How can a small protein grip a site that mixes exposed strand backbone, greasy side chains and charged groups? Backbone needs hydrogen-bond partners, hydrophobic side chains need cover, and charges need water or an opposite charge. Here that problem is posed by a cupin domain-containing protein from Pandoraea pnomenusa.

Target sequence: MQSSSAWDGTGYTAYSPGRPQPTLVRITLAPNTRLDWHTHPMPAIGYVTAGHLTVERADNGKQQAFSAGQTLTELVDVAHRGWSGSAGAELLVFYARTERQPLSLPAGSADNSAQASVPTAPSVQPARPVPPAVDAARAAQE

Starting binder, 78 residues: MTRRQFETKTSKGTVIVTVEREDGNLRVYAELYPDDDDDDDEPPLGEIEIFNADDDDEEPVITYDPETETFKIYYPLI

Here is the predicted structure of the unmutated complex.
């Protein structure tokens, strides 16, 4: 994949200033699972390794589907979301990140979620920590 | 290696989010365990793995709402 534009034809302008920190991520989604509205402050290239992913741009509703073996160039600073198909989805995603830059940020009010505003702190705070065993909740532990 | 888990009760069962750091890799994944006990092994609903993650970065923020089947993932503000 080589492109100066995102999957919808929106042109890229510049890489972020700062020391480069290229970042590789693997994302796996169960069947029919959504990623909520978000933005990326840098260019990214995705490669679908399995299943199907659909991506939607928030401000115009434009969508594109990607299957295993296909690549996508992601939007920069534009709210978008995605969801997996009936076989789920797996992707490798390369981010042209610079040091200390977040990989993604929650979108504004476009999705009307409980985290529509930009949070300044992590929102994952369980009622209690769980011991290292993943089965603790099934053991009815208090 | 470090491993932390967070539990949230929901109307469809218990969501467990696991955050693991091993050999420079960061894995974050969510599982849903229904309240009935007829299914013990469910695959994760979603997973993110960051290869060779920086130890100084804040961890990804991840939530899952089983009512809307929506997975929210954003990386920490630095």
């Amino acid at each position: 994949m080589q492109s100066s534009s995102a999957w919808d034809g929106t042109g890229y302008t510049a890489y972020s200033p700062g020391r480069p920190q290229p970042t590789l991520v693997r994302i796996t989604l169960a069947p029919n699972t959504r990623l909520d509205w978000h933005t990326h402050p840098m260019p990214a290239i995705g490669y679908v390794t399995a299943g199907h992913l659909t991506v939607e741009r928030a401000d115009n509703g434009k969508q594109q589907a990607f299957s295993a073996g296909q690549t996508l160039t992601e939007l920069v600073d534009v709210a978008h979301r995605g969801w997996s198909g009936s076989a789920g989805a797996e992707l490798l995603v390369f981010y042209a990140r610079t040091e200390r830059q977040p990989l993604s940020l929650p979108a504004g009010s476009a999705d009307n979620s409980a985290q529509a505003s930009v949070p300044t702190a992590p929102s994952v705070q369980p009622a209690r920590p769980v011991p290292p065993a993943v089965d603790a909740a099934r053991a009815a532990q208090e | 290696m470090t491993r932390r888990q967070f539990e949230t009760k929901t109307s469809k069962g218990t969501v467990i989010v696991t955050v693991e750091r091993e050999d420079g890799n960061l894995r974050v994944y969510a599982e849903l365990y229904p309240d009935d006990d007829d299914d013990d092994d469910e695959p994760p609903l979603g997973e993110i793995e960051i290869f060779n993650a920086d130890d100084d970065d804040e961890e990804p923020v991840i939530t899952y709402d089983p009512e809307t089947e929506t997975f929210k993932i954003y990386y920490p503000l630095i």

All structures and binding effects here are estimates from modeling, and none has been checked by experiment.

At the start, the binder's fourth strand and the loop after it pair with the target between Leu24 and Ala30, while its sixth strand pairs with target Arg34 and Asp36. Each round makes replacements in the binder, beginning from the current lead, and is compared with that lead.

Round 1. Binder Glu47 forms a salt bridge with target Arg26 and a backbone bond with Thr28. Binder Ile50 rests on target Val25, and Ile78 grazes target Arg100. What does E47Y/I50W/I78E do?

Prediction: Computed binding goes down sharply, with no reliable pose. Lost charge pairing or tryptophan's bulk could be responsible.

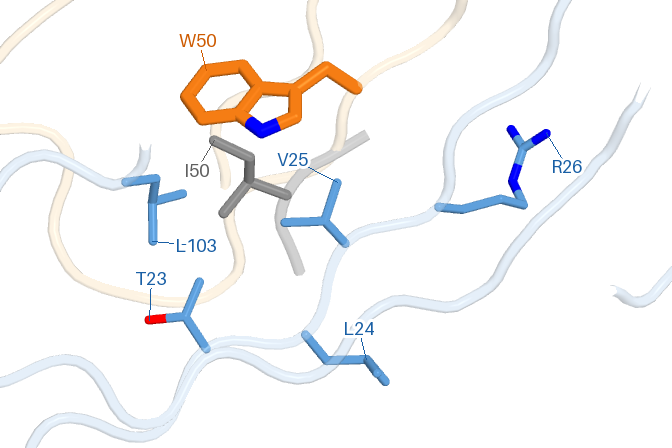
I50W overlaid on the earlier pose near target Val25 and Arg26, with the old side chain gray, the new one orange and target residues blue. These views use one predicted model apiece and draw its polar contacts as dashes; the text counts only contacts that most of the models share.

Round 2. Binder Phe51 covers target Leu24, Val25 and Arg26, Glu69 bonds to target Arg34's backbone, and Leu77 lies on target Pro102. How does F51L/E69D/L77W fare?

Prediction: Predicted affinity falls steeply, and the placement is uncertain. Three contact points change together, so none can be singled out.

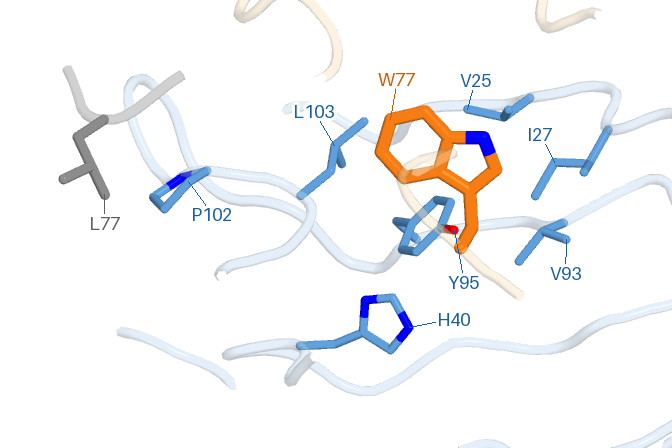
L77W overlaid on the earlier pose near target Pro102 and Leu103.

Round 3. Binder Lys72 pairs with target Asp36, Tyr74 touches target Pro106 and Pro119, and Tyr75 lies on target Leu103 and Ser104. What follows from K72Y/Y74N/Y75I?

Prediction: Computed binding goes far down, without a trustworthy complex. Giving up a salt bridge and two packed rings may be too costly.

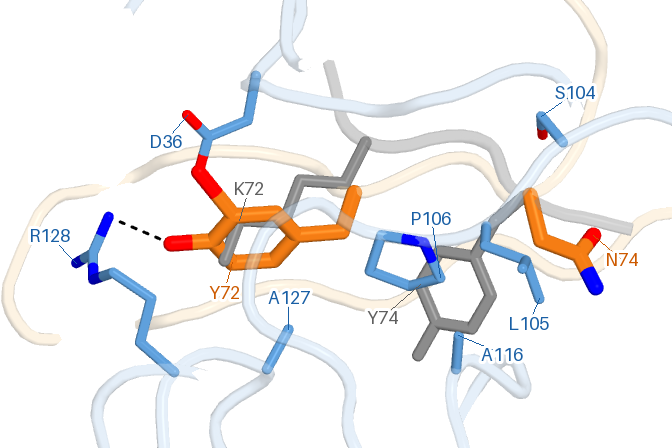
K72Y and Y74N near target Asp36 and Pro106.

Round 4. Binder Ile48 skims target Val25 through Ile27, and Asp57 pairs with target Arg97. What about I48R/D57R?

Prediction: A large fall in predicted affinity leaves no dependable pose. Both replacements plausibly bring positive charge toward target arginines.

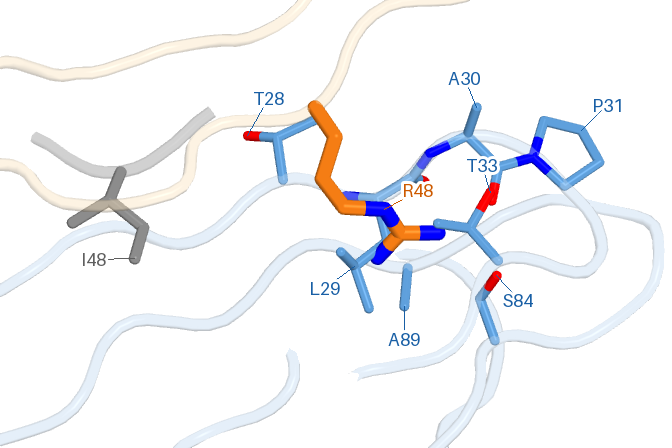
I48R overlaid on the earlier pose, with target Thr28, Leu29 and Ala30.

Round 5. Binder Glu47 and Ile50 meet target Arg26 and Val25, and Val61 touches target Pro122. How does E47D/I50F/V61F compare?

Prediction: Computed binding goes down heavily, and the pose is unresolved. As in round 1, a ring at position 50 might crowd the paired strands, but it is never tested alone.

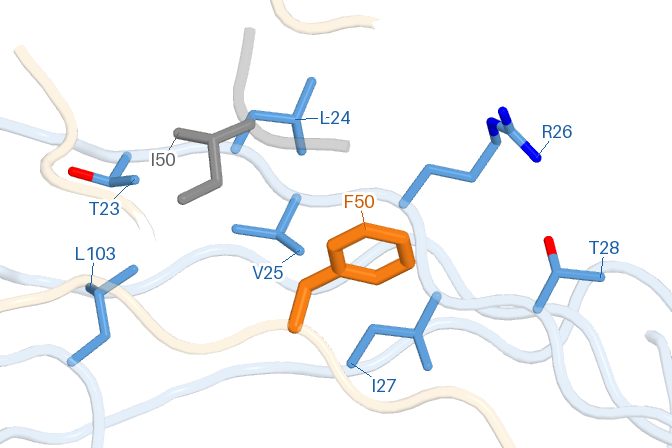
I50F overlaid on the earlier pose near target Val25 and Arg26.

Round 6. Binder Asp39 has no steady contact, while Asp54 hydrogen-bonds to target Gln21. What does D39V/D54E do?

Prediction: Predicted affinity rises, and this becomes the current lead. Neither new residue holds a steady contact. The binder shifts, its Glu58 takes over target Arg97 from Asp57, and its Glu7 loses a salt bridge with target Arg128. These contacts do not explain the gain.

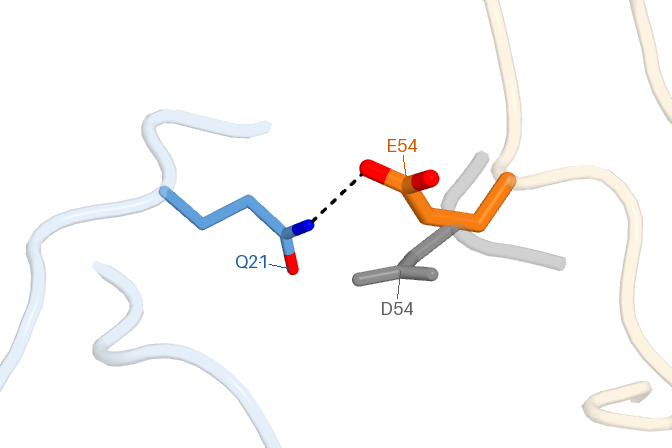
D54E near target Gln21.

Round 7. Binder Glu7 now grazes target Val130, and Phe51 covers target Leu24 through Arg26 plus Leu92. Where does E7T/F51Y land?

Prediction: Computed binding is about level, so the lead stays. Tyr51 adds a hydrogen bond to target Arg26 but leaves Val25 and Leu92, perhaps an even trade. Thr7 makes only light contact.

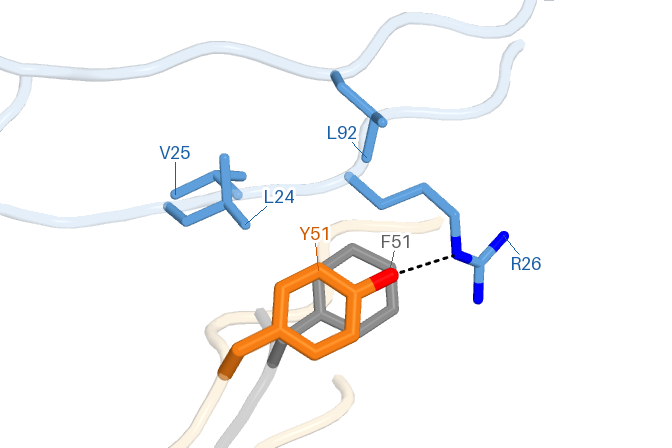
F51Y among target Leu24, Val25, Arg26 and Leu92.

Round 8. Binder Glu7 brushes target Val130, and Lys72 forms a salt bridge with target Asp36. What comes of E7K/K72L?

Prediction: Predicted affinity falls. Lys7 finds no steady partner, and Leu72 touches target Asp36 without matching its charge. That loss likely matters, though the bridge to target Arg97 also disappears.

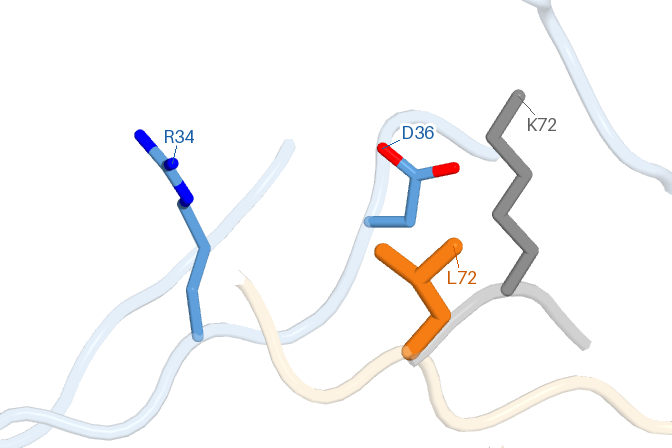
K72L beside target Arg34 and Asp36.

Round 9. Binder Glu47 bonds to target Thr28's backbone. Binder Phe71 packs on target Thr33 and pairs with the backbone of Arg34 and Asp36. What does E47I/F71Q bring?

Prediction: Computed binding goes down. Both positions keep their backbone bonds, and Ile47 adds packing on target Thr28. Gln71 loses target Thr33, suggesting that the ring contributes beyond strand pairing.

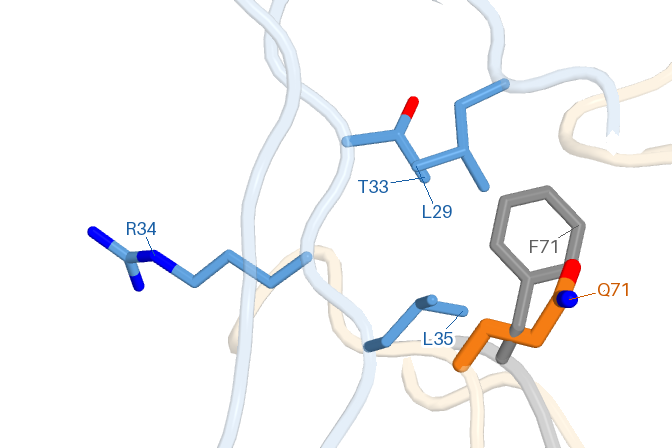
F71Q near target Leu29, Thr33 and Leu35.

Round 10. Binder Glu49 and Glu58 pair with target Arg26 and Arg97 respectively, and Phe71 sits against target Thr33. How does E49W/E58Y/F71Y fare?

Prediction: Predicted affinity falls. Trp49 lies on target Arg26, but both salt bridges vanish and Tyr71 has no steady contact. New packing elsewhere apparently cannot compensate.

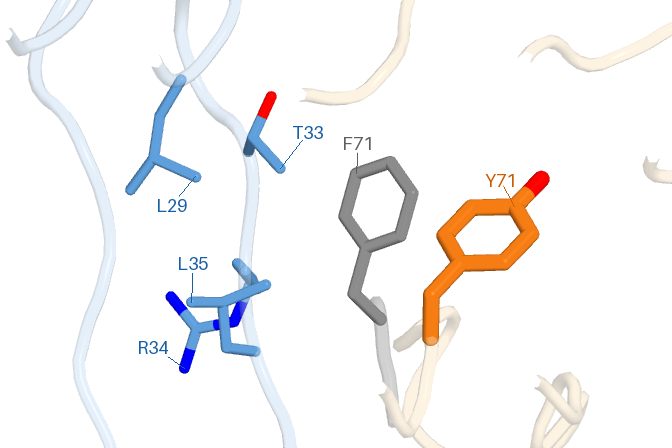
F71Y near target Leu29, Thr33 and Leu35.

Round 11. Binder Glu20 has no steady contact, Ile48 skims target Val25 through Ile27, and Glu69 bonds to target Arg34. What about E20D/I48R/E69G?

Prediction: Computed binding goes down sharply. Asp20 remains unengaged, Gly69 loses the bond, and Arg48 only brushes the target. Together with round 4, this suggests that arginine suits this largely hydrophobic spot poorly.

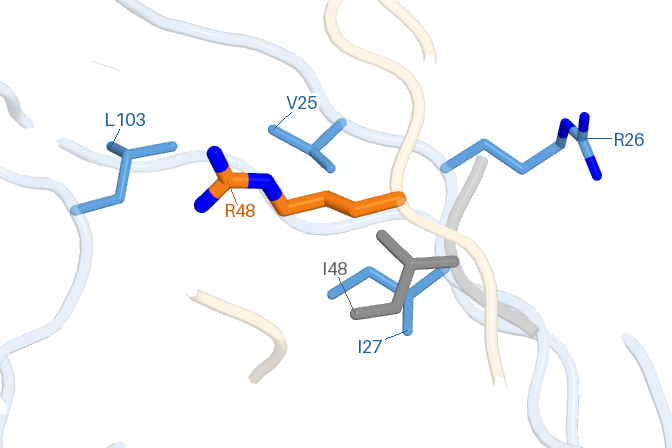
I48R near target Val25, Ile27 and Leu103.

Round 12. Binder Gln5 grazes target Val134, and Phe71 lies along target Thr33 to Asp36. What follows from Q5V/F71D?

Prediction: Predicted affinity falls a long way, and no convincing pose emerges. Placing a carboxylate near target leucines is probably costly, consistent with the other polar replacements at position 71.

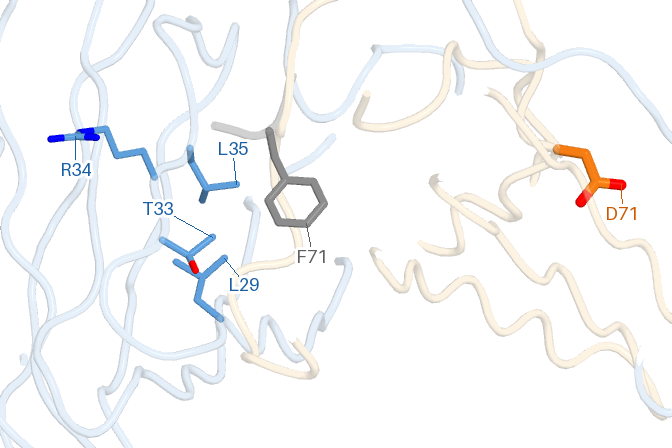
F71D overlaid on the earlier pose near target Leu29, Thr33 and Leu35.

Round 13. Binder Phe51 packs around target Leu24 and bonds to its backbone, Glu54 has no steady partner, and Glu69 bonds to target Arg34. What does F51N/E54D/E69Q do?

Prediction: Computed binding goes far down. Asn51 barely reaches target Leu24, Asp54 grazes target Arg97, and Gln69 disengages. Backbone bonds to target Ala30 and Asp36 also break, so losing the ring may loosen both strand pairings.

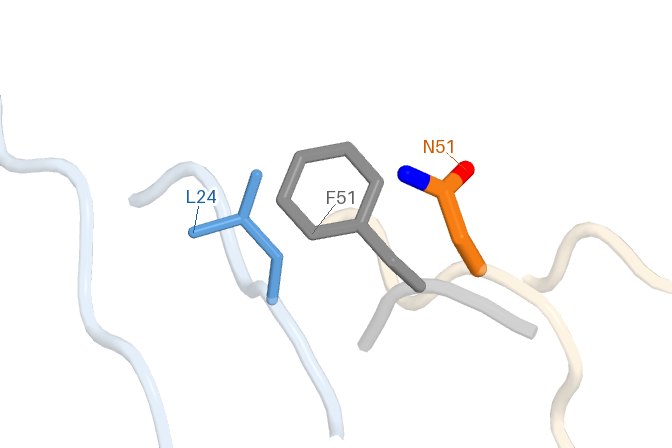
F51N near target Leu24, with the old binder overlaid on the new pose.

Round 14. Binder Glu69 bonds to target Arg34, and Tyr75 spans target Pro102, Leu103 and Ser104. How does E69D/Y75L compare?

Prediction: Predicted affinity falls. Asp69 loses the bond, and Leu75 only skims the target loop, which a broad ring probably covers better.

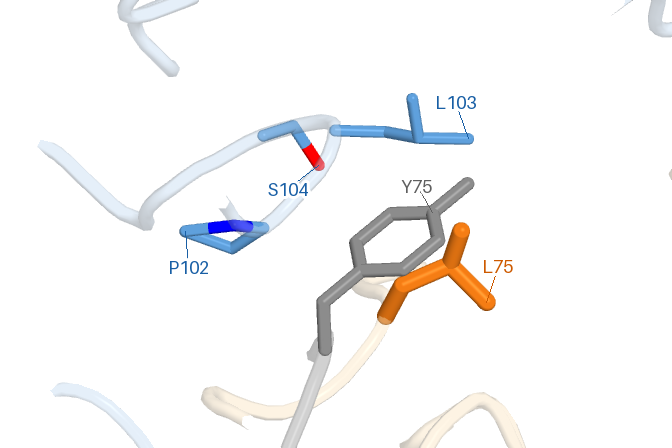
Y75L beside target Pro102, Leu103 and Ser104.

Round 15. Binder Phe6 rests on target Pro129, Glu58 pairs with target Arg97, and Asp65 has no steady contact. What comes of F6Y/E58H/D65P?

Prediction: Computed binding goes down. Tyr6 merely brushes target Gln125 and Pro126, and His58 makes a hydrogen bond in place of the salt bridge. Pro65 makes no steady contact but could disturb its own strand.

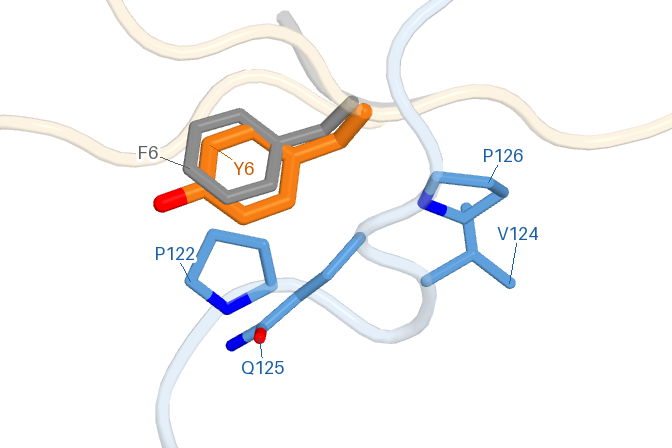
F6Y near target Gln125 and Pro126, with the old binder overlaid on the new pose.

Round 16. Binder Gly46 barely meets target Thr28 and Leu29, Glu54 has no steady partner, and Thr70 touches target Arg34 and Asp36. Where does G46L/E54D/T70S land?

Prediction: Predicted affinity rises, making this the current lead. Leu46 packs on target Leu29 and Leu35, Ser70 keeps threonine's contacts, and the restored Asp54 grazes target Gln21. Binder Asp57 regains target Arg97, although Glu69 loses its backbone bond and Asp65 nears the like-charged target Asp36. The new leucine packing is a likely contributor, but it is not isolated.

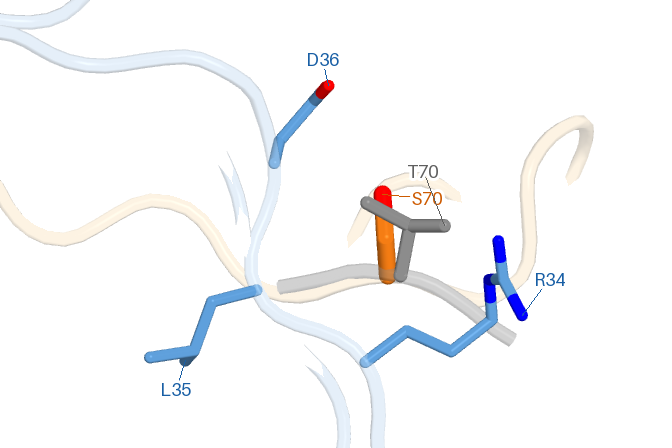
T70S beside target Arg34, Leu35 and Asp36.

Round 17. Binder Leu46 touches target Leu29 and Leu35, Tyr74 rests on target Pro106, and Tyr75 spans target Pro102 to Ser104. What does L46I/Y74K/Y75F bring?

Prediction: Computed binding goes down. Ile46 loses target Leu35, Lys74 barely reaches target Pro106, and Phe75 leaves target Pro102. Thinner packing at all three positions is a plausible cause.

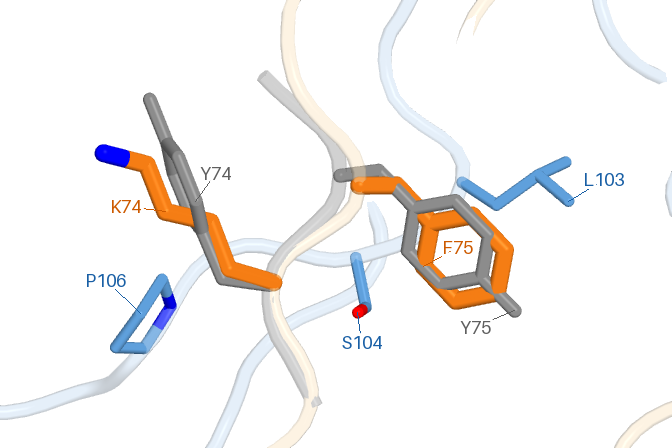
Y75F and Y74K near target Leu103, Ser104 and Pro106, with the old binder overlaid on the new pose.

Round 18. Binder Asp54 grazes target Gln21, and Tyr74 lies on target Pro106. What about D54H/Y74F?

Prediction: Predicted affinity falls. Phe74 keeps the proline contact, while His54 has no steady partner. Binder Asp57 loses its bridge to target Arg97, which may account for the decline.

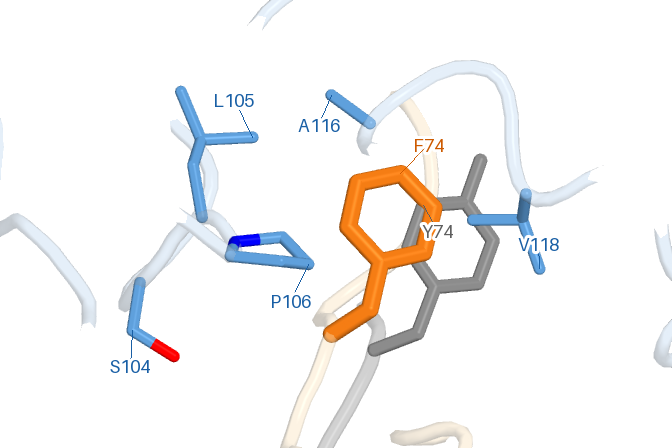
Y74F near target Leu105 and Pro106.

Round 19. Binder Lys9 has no steady contact, and Phe51 packs on target Leu24 and Arg26. How does K9R/F51Y fare?

Prediction: Computed binding goes down. Arg9 brushes target Gln141 and Glu142, and Tyr51 again hydrogen-bonds to target Arg26. Since tyrosine was tolerated in round 7, the cause may be the shifted pose, which separates binder Phe6 from target Arg128 and binder Asp57 from target Arg97.

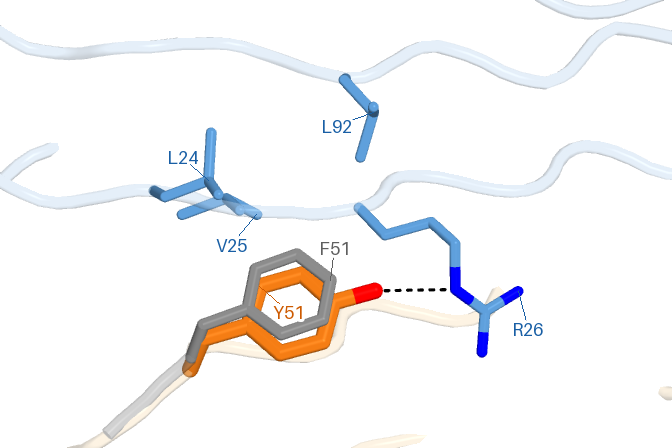
F51Y among target Leu24, Val25, Arg26 and Leu92.

The best design overall comes from round 16. It differs from the start by D39V/G46L/T70S, with position 54 back to aspartate. Its predicted affinity is far higher than the starting binder's, and its interface is modeled with confidence.

Final sequence: MTRRQFETKTSKGTVIVTVEREDGNLRVYAELYPDDDDVDDEPPLLEIEIFNADDDDEEPVITYDPETESFKIYYPLI

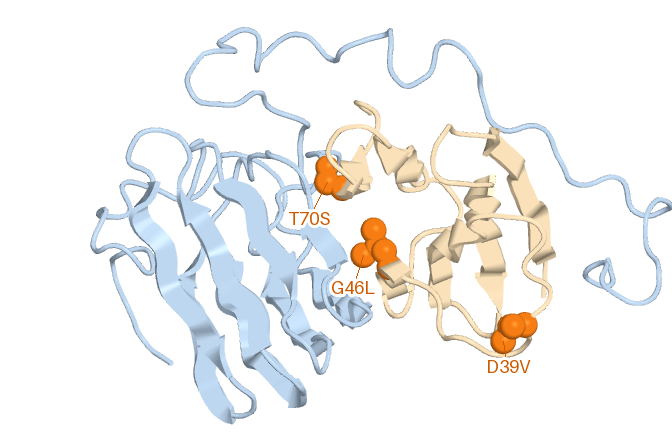
The final complex, with the target pale blue, the binder pale orange and side chains that differ from the start as orange spheres.

What does this target want from a binder? Most replacements come in groups, so preferences at single positions are inferences. The predictions favor backbone pairing at three places: binder positions 45 to 51 with target Leu24 to Ala30, position 71 with target Arg34 and Asp36, and positions 5 and 7 with target Val130 and Arg128.

Around that frame, they favor leucine at binder position 46 against target Leu29 and Leu35, phenylalanine at 71, and an aromatic ring at 51. Rings at 6, 74 and 75 cover the target's proline-rich loops. Charges are best matched, with binder Glu49 facing target Arg26, Lys72 facing target Asp36, and an acid at 57 or 58 facing target Arg97. The predictions argue against arginine at binder position 48, bulky rings at 50, polar side chains at 71, smaller residues at 51 or 75, and trading salt bridges for packing alone.